# Reading a minibinder's interface with serine acetyltransferase

Our starting design was a helical minibinder of 82 residues, which sat with its first and third helices against a mostly helical patch of serine acetyltransferase from Clostridia. Structures and outcomes alike were computed, not measured in an assay.

The target: MENTRKIYFKDNRKFLKYAILKEHEWYLYCFQKKLRAEEKATDIVSRFMYRLSKNRLGAKLGIYIPAGVFDEGLHIWHYGNIIVNAESKVGKNCMLHGDNCIGNNGKTEGCPIIGDNVDIGTGAKILGNIQIANGVKIGAGAVVVKSFLTENATIVGIPAKEIDRK

The starting binder: SPSYEGMSPEEREARLEELFAELKKVLKKYKKTGKVDAERYKEIQKQIAGLLDDDQRESYNEALMDELEDDGLEQILKDVNN

Predicted structure:
């Protein structure tokens, strides 16, 4: 089970201080708490109200993340221009660094299926009916338009290519 | 006008840190013993609130509820009001 507070606030003793100061992490924490509340809601009215609350905050932060896409442990490092299609699936402990798009390519059916522990660099776009293996590191600004099935690989560039490792 | 009017930002922050440290001690004792000095708890909360503007108070109250729920201490709210 996810501990959203621990994801965003490594020093729990300062949690109340960060809430008062409106630190960047406080807004990300609030967004993710609403996201998880939407996912956990068992009745239609509560789910709708959490979705609305999440989307209103998301509009201010430049974040659109539908419920049910990210498994536990999502860590958003920076808000701003994050757009995720609801048909996408992303595993545990994903890191999003901001300015990301995860969705269809606009031409063919399907959205990405991304594994656990994937690190998505700032500005990276992951598009189409593709699969990304566990532990893959996606370089800043990469445009990922094909599958990468080697666990823990590093991929970079436009279009993204795997960096040669020993 | 807010009760912190006339304080420097540094004075306000220092006082808040003192009050947060005192609240932590109260919550730690409550977690260990199940006992709380209700007047002390209420006074701490009143002083914290007096150092916050309306927007900050809203964020603080949300964060306090999250902290109490995460630590399993939400019963303290009933205990201080009895």
């Amino acid at each position: 089970m996810e501990n959203t507070r621990k994801i965003y606030f490594k020093d729990n003793r300062k949690f109340l201080k960060y809430a008062i100061l409106k630190e960047h992490e406080w807004y990300l924490y609030c967004f993710q708490k609403k996201l998880r509340a939407e996912e956990k809601a068992t009745d239609i009215v509560s789910r709708f109200m959490y979705r609305l609350s999440k989307n209103r905050l998301g509009a201010k932060l430049g974040i659109y993340i539908p419920a049910g896409v990210f498994d536990e442990g999502l860590h958003i490092w920076h808000y701003g221009n994050i757009i995720v299609n609801a048909e996408s699936k992303v595993g545990k402990n994903c890191m999003l660094h901001g300015d990301n798009c995860i969705g269809n390519n606009g031409k063919t059916e399907g959205c990405p299926i991304i594994g656990d522990n994937v690190d998505i660099g700032t500005g990276a776009k992951i598009l189409g009916n593709i699969q990304i293996a566990n532990g893959v590191k996606i370089g800043a600004g990469a445009v990922v338009v094909k599958s990468f099935l080697t666990e823990n690989a590093t991929i970079v560039g436009i279009p993204a290519k795997e960096i040669d490792r020993k | 006008s807010p009760s912190y009017e006339g304080m420097s930002p540094e004075e306000r922050e220092a006082r808040l840190e003192e009050l947060f440290a005192e609240l932590k001690k109260v919550l730690k004792k409550y977690k260990k013993t199940g006992k709380v000095d209700a007047e002390r708890y209420k006074e701490i909360q009143k002083q914290i609130a007096g150092l916050l503007d309306d927007d900050q108070r809203e964020s603080y109250n949300e964060a306090l509820m999250d902290e109490l729920e995460d630590d399993g201490l939400e019963q303290i709210l009933k205990d201080v009001n009895n």

The middle of the target's patch was hydrophobic, built from Phe15, Leu16, Ile20 and Trp26. The binder covered it with residues such as Phe20, Tyr60 and Ala63, helped by Leu52 from a loop. Around the rim, the target's Arg5, Lys17 and Lys22 formed salt bridges with acidic binder side chains.

Each trial mutated the best design so far, which we will call the reference.

## 1. F20Q and D55L

We begin with two mutations together, F20Q and D55L. The binder's Phe20, in helix 1, had rested on target Leu16, Lys17 and Ile20, while its Asp55, in helix 3, paired with target Lys22. The predicted interface was worse than the reference's. The variant could not be placed reliably. Lost hydrophobic cover, a lost charge pair or both may have been responsible.

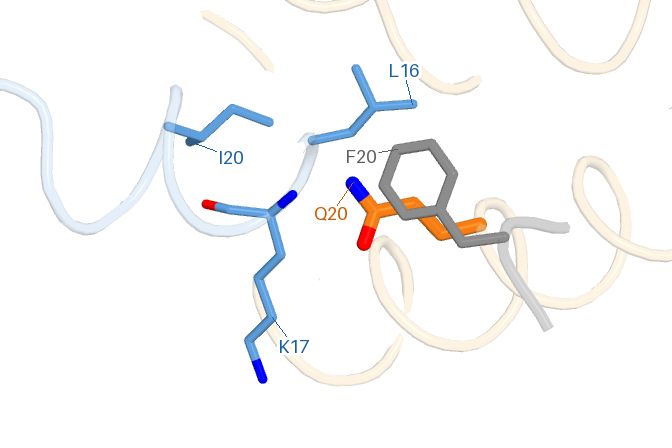
F20Q beside target Leu16, Lys17 and Ile20, with the old side chain gray, the new one orange and target residues blue. The close-ups each come from a single predicted structure, whose polar contacts are dashed; a bond that most other predictions lack is treated as absent in the text.

## 2. E67D

E67D shortened an acid in helix 3 that had lain against target Arg5, Phe15 and Leu16, forming a salt bridge with the arginine. In predicted affinity, the variant came out behind the reference. No dependable pose emerged, but since the charge was preserved, the side chain's reach probably mattered.

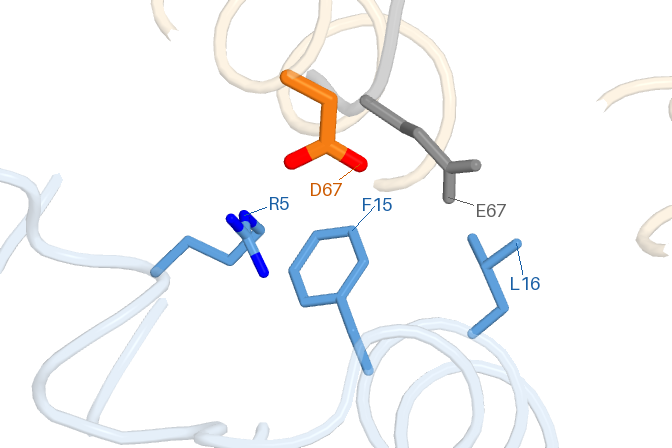
E67D with target Arg5, Phe15 and Leu16.

## 3. E17K

In helix 1, E17K reversed the charge of a residue that had formed a salt bridge with target Lys17. Modelled affinity fell, and the binder's position became uncertain. A likely reason was that attraction had given way to repulsion between two lysines.

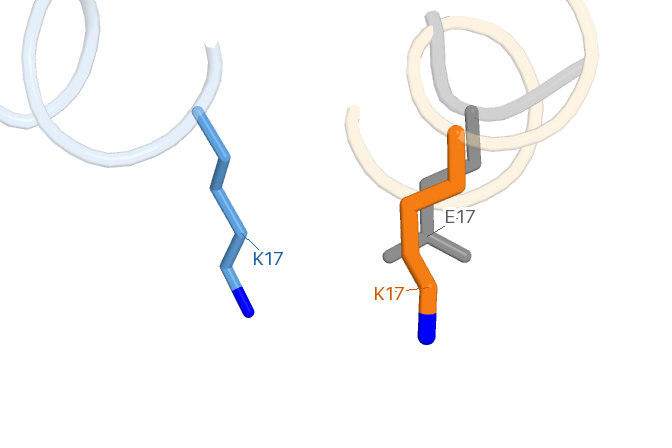
E17K with target Lys17.

## 4. D66F

D66F put an aromatic ring in helix 3, where aspartate had touched target Phe15 and hydrogen-bonded to target Tyr29. The affinity prediction pointed down, with no trustworthy arrangement to inspect. Phenylalanine could not have kept that hydrogen bond, and its bulk may also have been awkward.

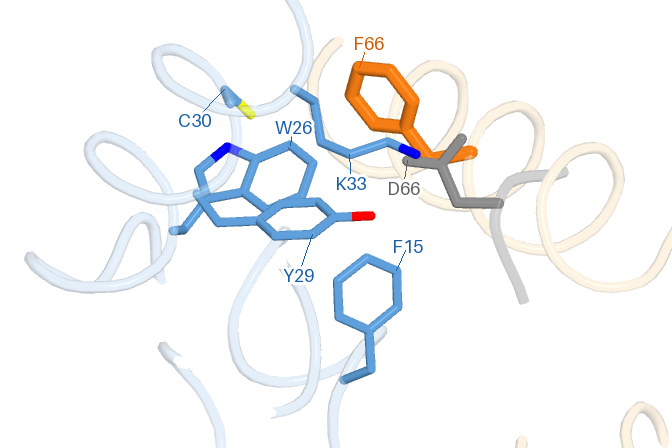
D66F among target Phe15, Trp26, Tyr29, Cys30 and Lys33.

## 5. E67L

E67L placed a hydrophobic side chain where glutamate had paired with target Arg5 and lain across target Phe15 and Leu16. Following this mutation, the target was expected to be bound far better, and the variant became the reference.

Leu67 nestled against target Asn12, Phe15 and Leu16. Meanwhile binder Asp71 picked up a salt bridge with target Arg5, and binder Ser59 reached target Ala19. Leucine probably suited this greasy surface better than a carboxylate, which is costly to strip of water, while neighbouring acids could satisfy the arginine.

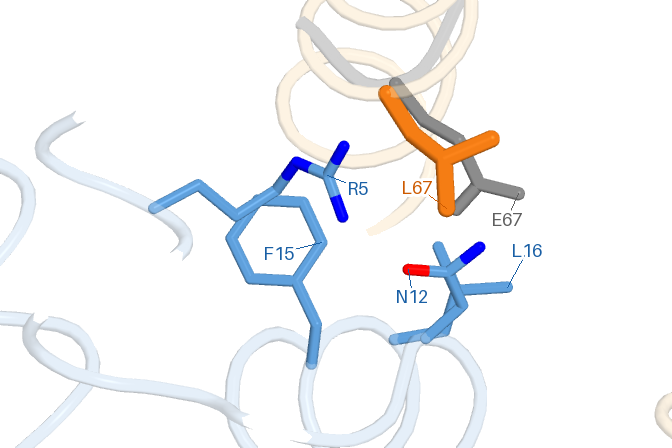
E67L with target Arg5, Asn12, Phe15 and Leu16.

## 6. S59W and L67N

S59W and L67N both altered helix 3. The serine had touched target Ala19 and hydrogen-bonded to target Lys22, and the leucine had covered target Asn12, Phe15 and Leu16. The computed interface was far worse than the reference's, and no pose was convincing. Tryptophan may have crowded the site, or asparagine may have given up hydrophobic packing; the trial could not separate the two.

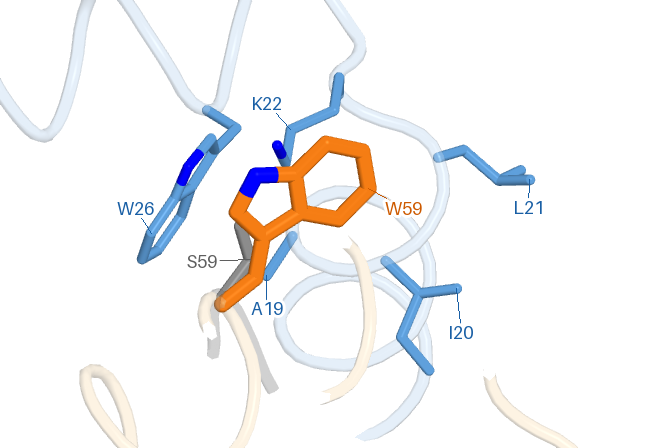
S59W laid onto the earlier design's pose, near target Ala19, Ile20, Leu21, Lys22 and Trp26.

## 7. A63M

A63M lengthened a small helix 3 residue that had sat against target Phe15 and Trp26. Set against the reference, its predicted affinity came out far behind. Without a reliable complex we can only infer the cause: alanine probably let the helix lie close to those rings, leaving little room for methionine.

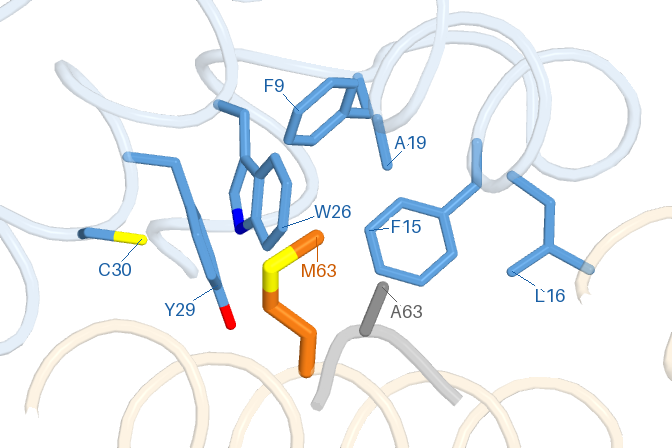
A63M amid target residues including Phe15, Ala19 and Trp26.

## 8. Y60V

Y60V exchanged a helix 3 tyrosine, which had leaned on target Leu16 and Ile20, for valine. Computed affinity fell steeply, and the binder found no well-defined placement. Valine was probably too short to span those residues, and it is also a relatively poor helix former.

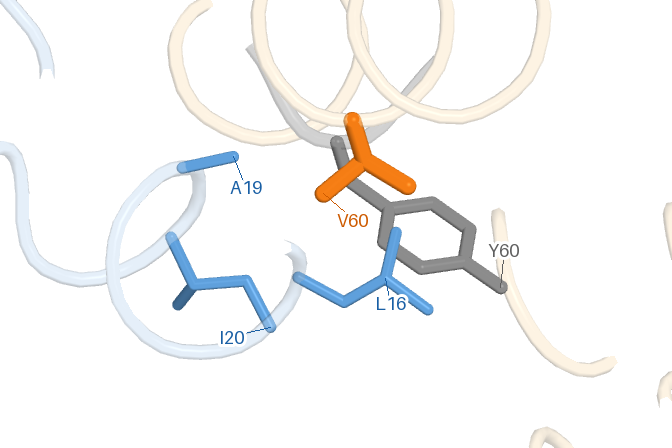
Y60V with target Leu16, Ala19 and Ile20.

## 9. E17D

E17D trimmed one methylene from the helix 1 acid paired with target Lys17. The affinity prediction went up, and the mutation joined E67L in the reference. Asp17 kept the salt bridge, while binder Asp70 gained one with target Lys33. The shorter acid may have let the binder settle differently, though the local contacts did not explain the gain.

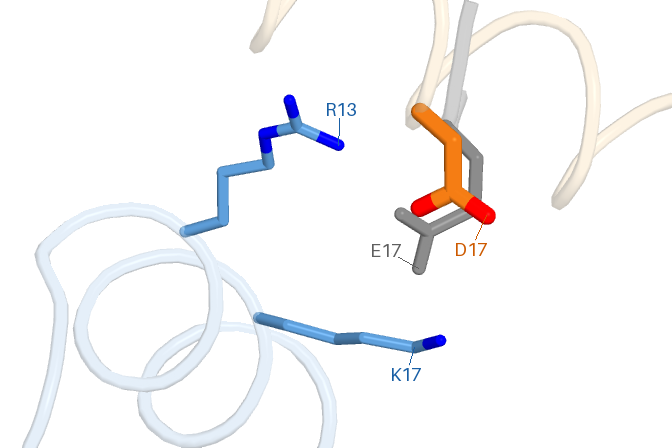
E17D with target Arg13 and Lys17.

## 10. Y60F and E62G

Y60F removed the hydroxyl from the ring lying on target Leu16 and Ile20, and E62G removed a helix 3 side chain that had touched target Trp26. The target was predicted to be bound less well than by the reference.

Phe60 kept both partners, but Gly62 made no lasting contact. Binder Ser59 also lost its packing against target Lys22, and binder Asp70 its bridge to target Lys33. Glycine may have uncovered the tryptophan or loosened the helix, although the missing hydroxyl could also have mattered.

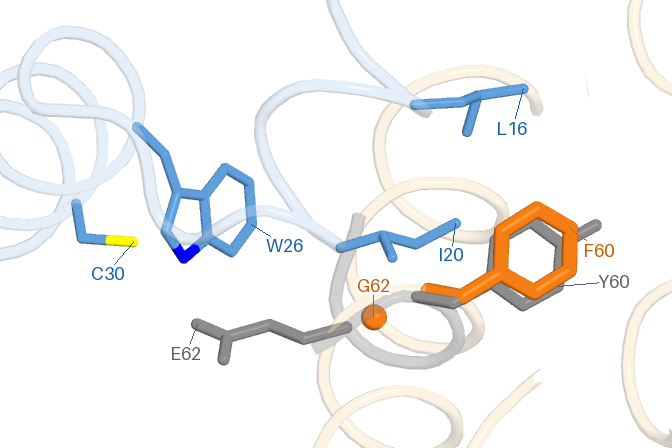
Y60F and E62G with target Leu16, Ile20, Trp26 and Cys30.

## 11. S59I

S59I replaced the serine that had touched target Ala19 and Lys22, hydrogen-bonding to the latter. The modelled interface was worse than that of the reference. Ile59 contacted target Ala19, Lys22 and Trp26, but the hydrogen bond was gone. Extra hydrophobic contact apparently did not make up for losing a small polar side chain.

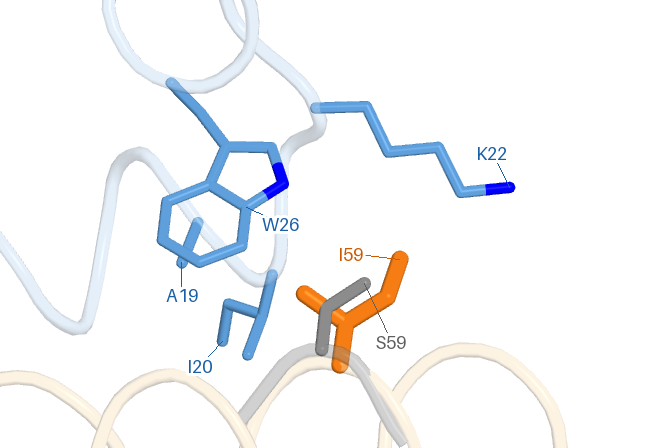
S59I with target Ala19, Ile20, Lys22 and Trp26.

## 12. K24D

K24D reversed the charge of a helix 1 lysine that had stood close to target Arg13. In predicted affinity this variant came out ahead, and it became the reference. Asp24 hydrogen-bonded to target Asn12 and lay against target Arg13, which binder Ala21 now touched too. Relieving the repulsion between positive charges probably let the arginine approach the helix.

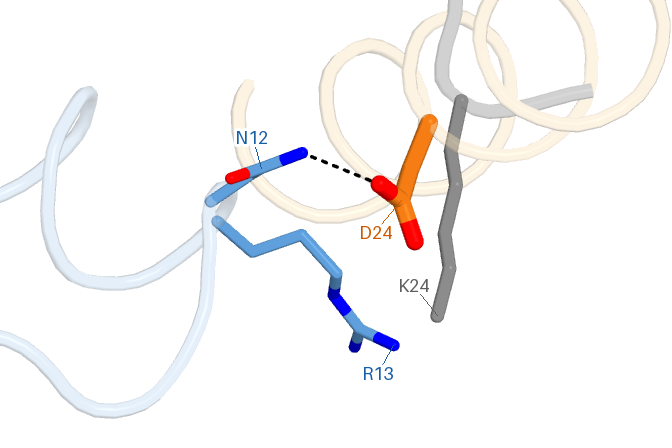
K24D with target Asn12 and Arg13.

## 13. L52F

L52F enlarged the binder's loop residue that had rested on target Ile20. Predicted affinity dropped sharply.

Phe52 still touched that isoleucine, and binder Leu16 now did too, but binder Phe20 lost contact with it. Binder Ala21 parted from target Arg13, and binder Asp24 lost its hydrogen bond to target Asn12. The ring may have nudged helix 1 aside, though these shifts alone did not explain so large a drop.

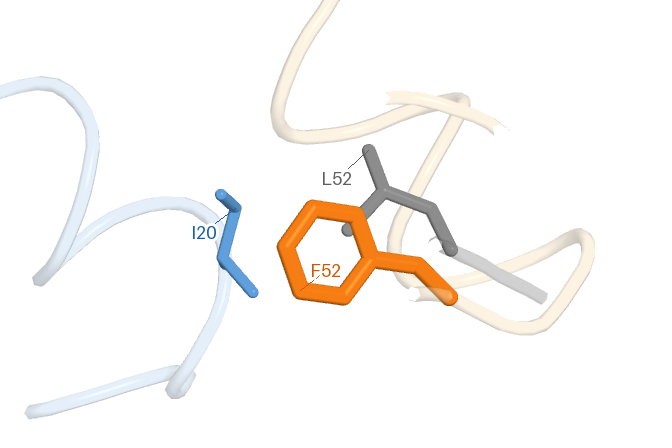
L52F with target Ile20.

## 14. F20L and E62Q

F20L replaced the ring that had spread across target Arg13, Leu16, Lys17 and Ile20, while E62Q neutralized the acid beside target Trp26. The affinity prediction moved up, and both mutations entered the reference.

Leu20 touched just Leu16 and Lys17 of the target, and Gln62 stayed on target Trp26. The binder's own Leu16 reached target Ile20, while its Asp24 lost the hydrogen bond to target Asn12. A smaller hydrophobe may have fitted more comfortably, or a neutral amide may have suited the tryptophan, but neither was tested alone.

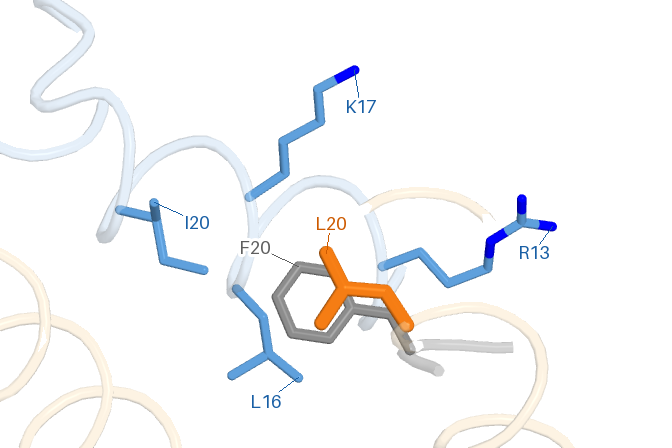
F20L with target Arg13, Leu16, Lys17 and Ile20.

## 15. L67M

L67M put a more flexible side chain where leucine had met target Asn12, Phe15 and Leu16. The target was expected to be bound about as well as before, so the reference kept leucine. Met67 held the same partners, and binder Asp71 added a hydrogen bond to target Asn12. Hydrophobic character seemed to matter more here than exact shape.

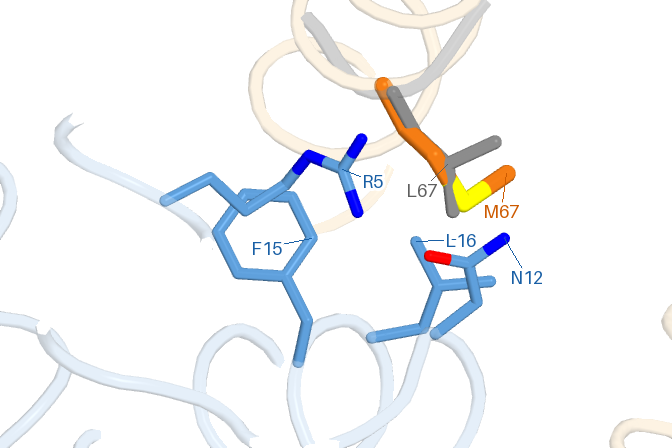
L67M with target Arg5, Asn12, Phe15 and Leu16.

## 16. D55E

D55E lengthened the acid paired with target Lys22. The predicted interface was about equal to that of the reference, which stayed unchanged. Glu55 maintained the salt bridge, although binder Ser59 no longer packed against that lysine. The flexible lysine could presumably accommodate either acid.

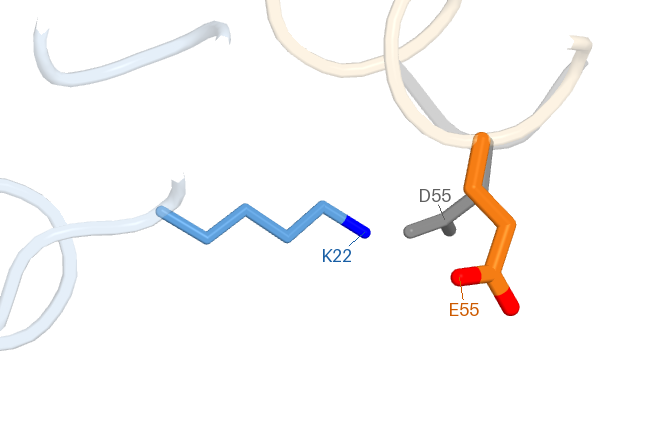
D55E with target Lys22.

## 17. Q56I and D66N

In helix 3, Q56I replaced a glutamine lying on target Ile20, and D66N neutralized the aspartate hydrogen-bonded to target Tyr29. In computed affinity, the pair came out behind the reference.

Ile56 touched target Ile20 and Lys22, and Asn66 kept the hydrogen bond, but binder Ser59 lost its packing against target Lys22 and Trp26. The branched isoleucine may have disturbed the local fit, or the lost charge may have weakened attraction to the basic rim.

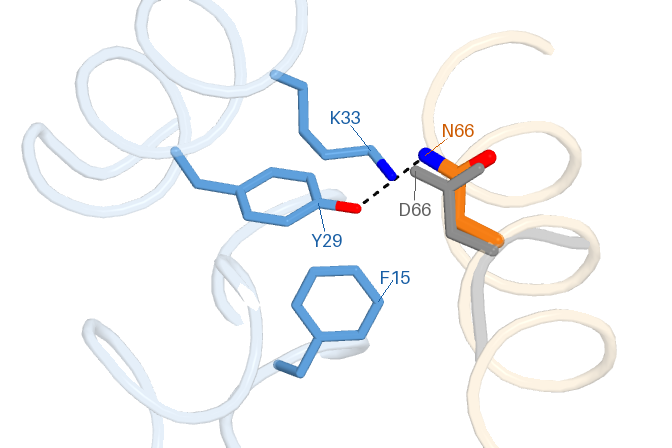
D66N with target Phe15, Tyr29 and Lys33.

## 18. Q56L

Q56L changed only the glutamine that had rested on target Ile20. Modelled affinity declined. Leu56 merely grazed target Ile20 and Lys22, and binder Ser59 again lost its packing against target Lys22 and Trp26. Glutamine's slender chain and polar tip probably suited this boundary between greasy and charged surface better.

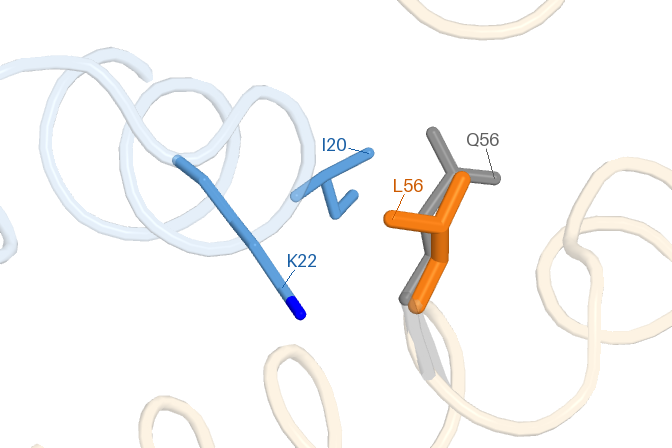
Q56L with target Ile20 and Lys22.

## The best design and what the target wants

The best design was the variant from trial 14, carrying E17D, F20L, K24D, E62Q and E67L. It was predicted to bind far better than the start, with a confidently modelled interface.

Its sequence: SPSYEGMSPEEREARLDELLAELDKVLKKYKKTGKVDAERYKEIQKQIAGLLDDDQRESYNQALMDLLEDDGLEQILKDVNN

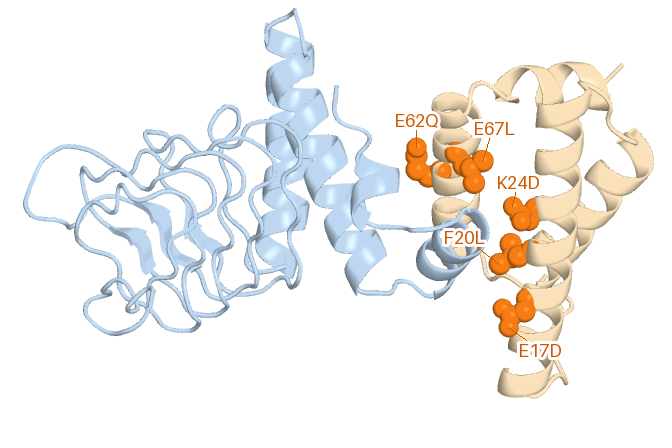
The final complex, with the target pale blue, the binder pale orange and side chains that differ from the start as orange spheres.

So what should we take away? At the centre, the predictions favored closely fitted hydrophobic residues on the binder: leucine or methionine at 67 over target Phe15 and Leu16, a small alanine at 63 against target Phe15 and Trp26, and tyrosine at 60 over target Leu16 and Ile20. Leucine suited binder position 52, and Leu20 with Gln62 was favored as a pair.

Around the rim, they favored acids facing the target's basic residues: aspartate at binder position 17 for Lys17, aspartate at 24 near Arg13, and either acid at 55 for Lys22. Binder Asp70 and Asp71 paired with target Arg5, though neither was varied. The binder's polar Gln56, Ser59 and Asp66 were best left in place.

The predictions argued against lysine at binder positions 17 and 24, polar or charged residues at 67, valine at 60, and added bulk at 52, 59, 63 or 66. They favored hydrophobic side chains where the target was greasy and had room, with complementary charges around the edge.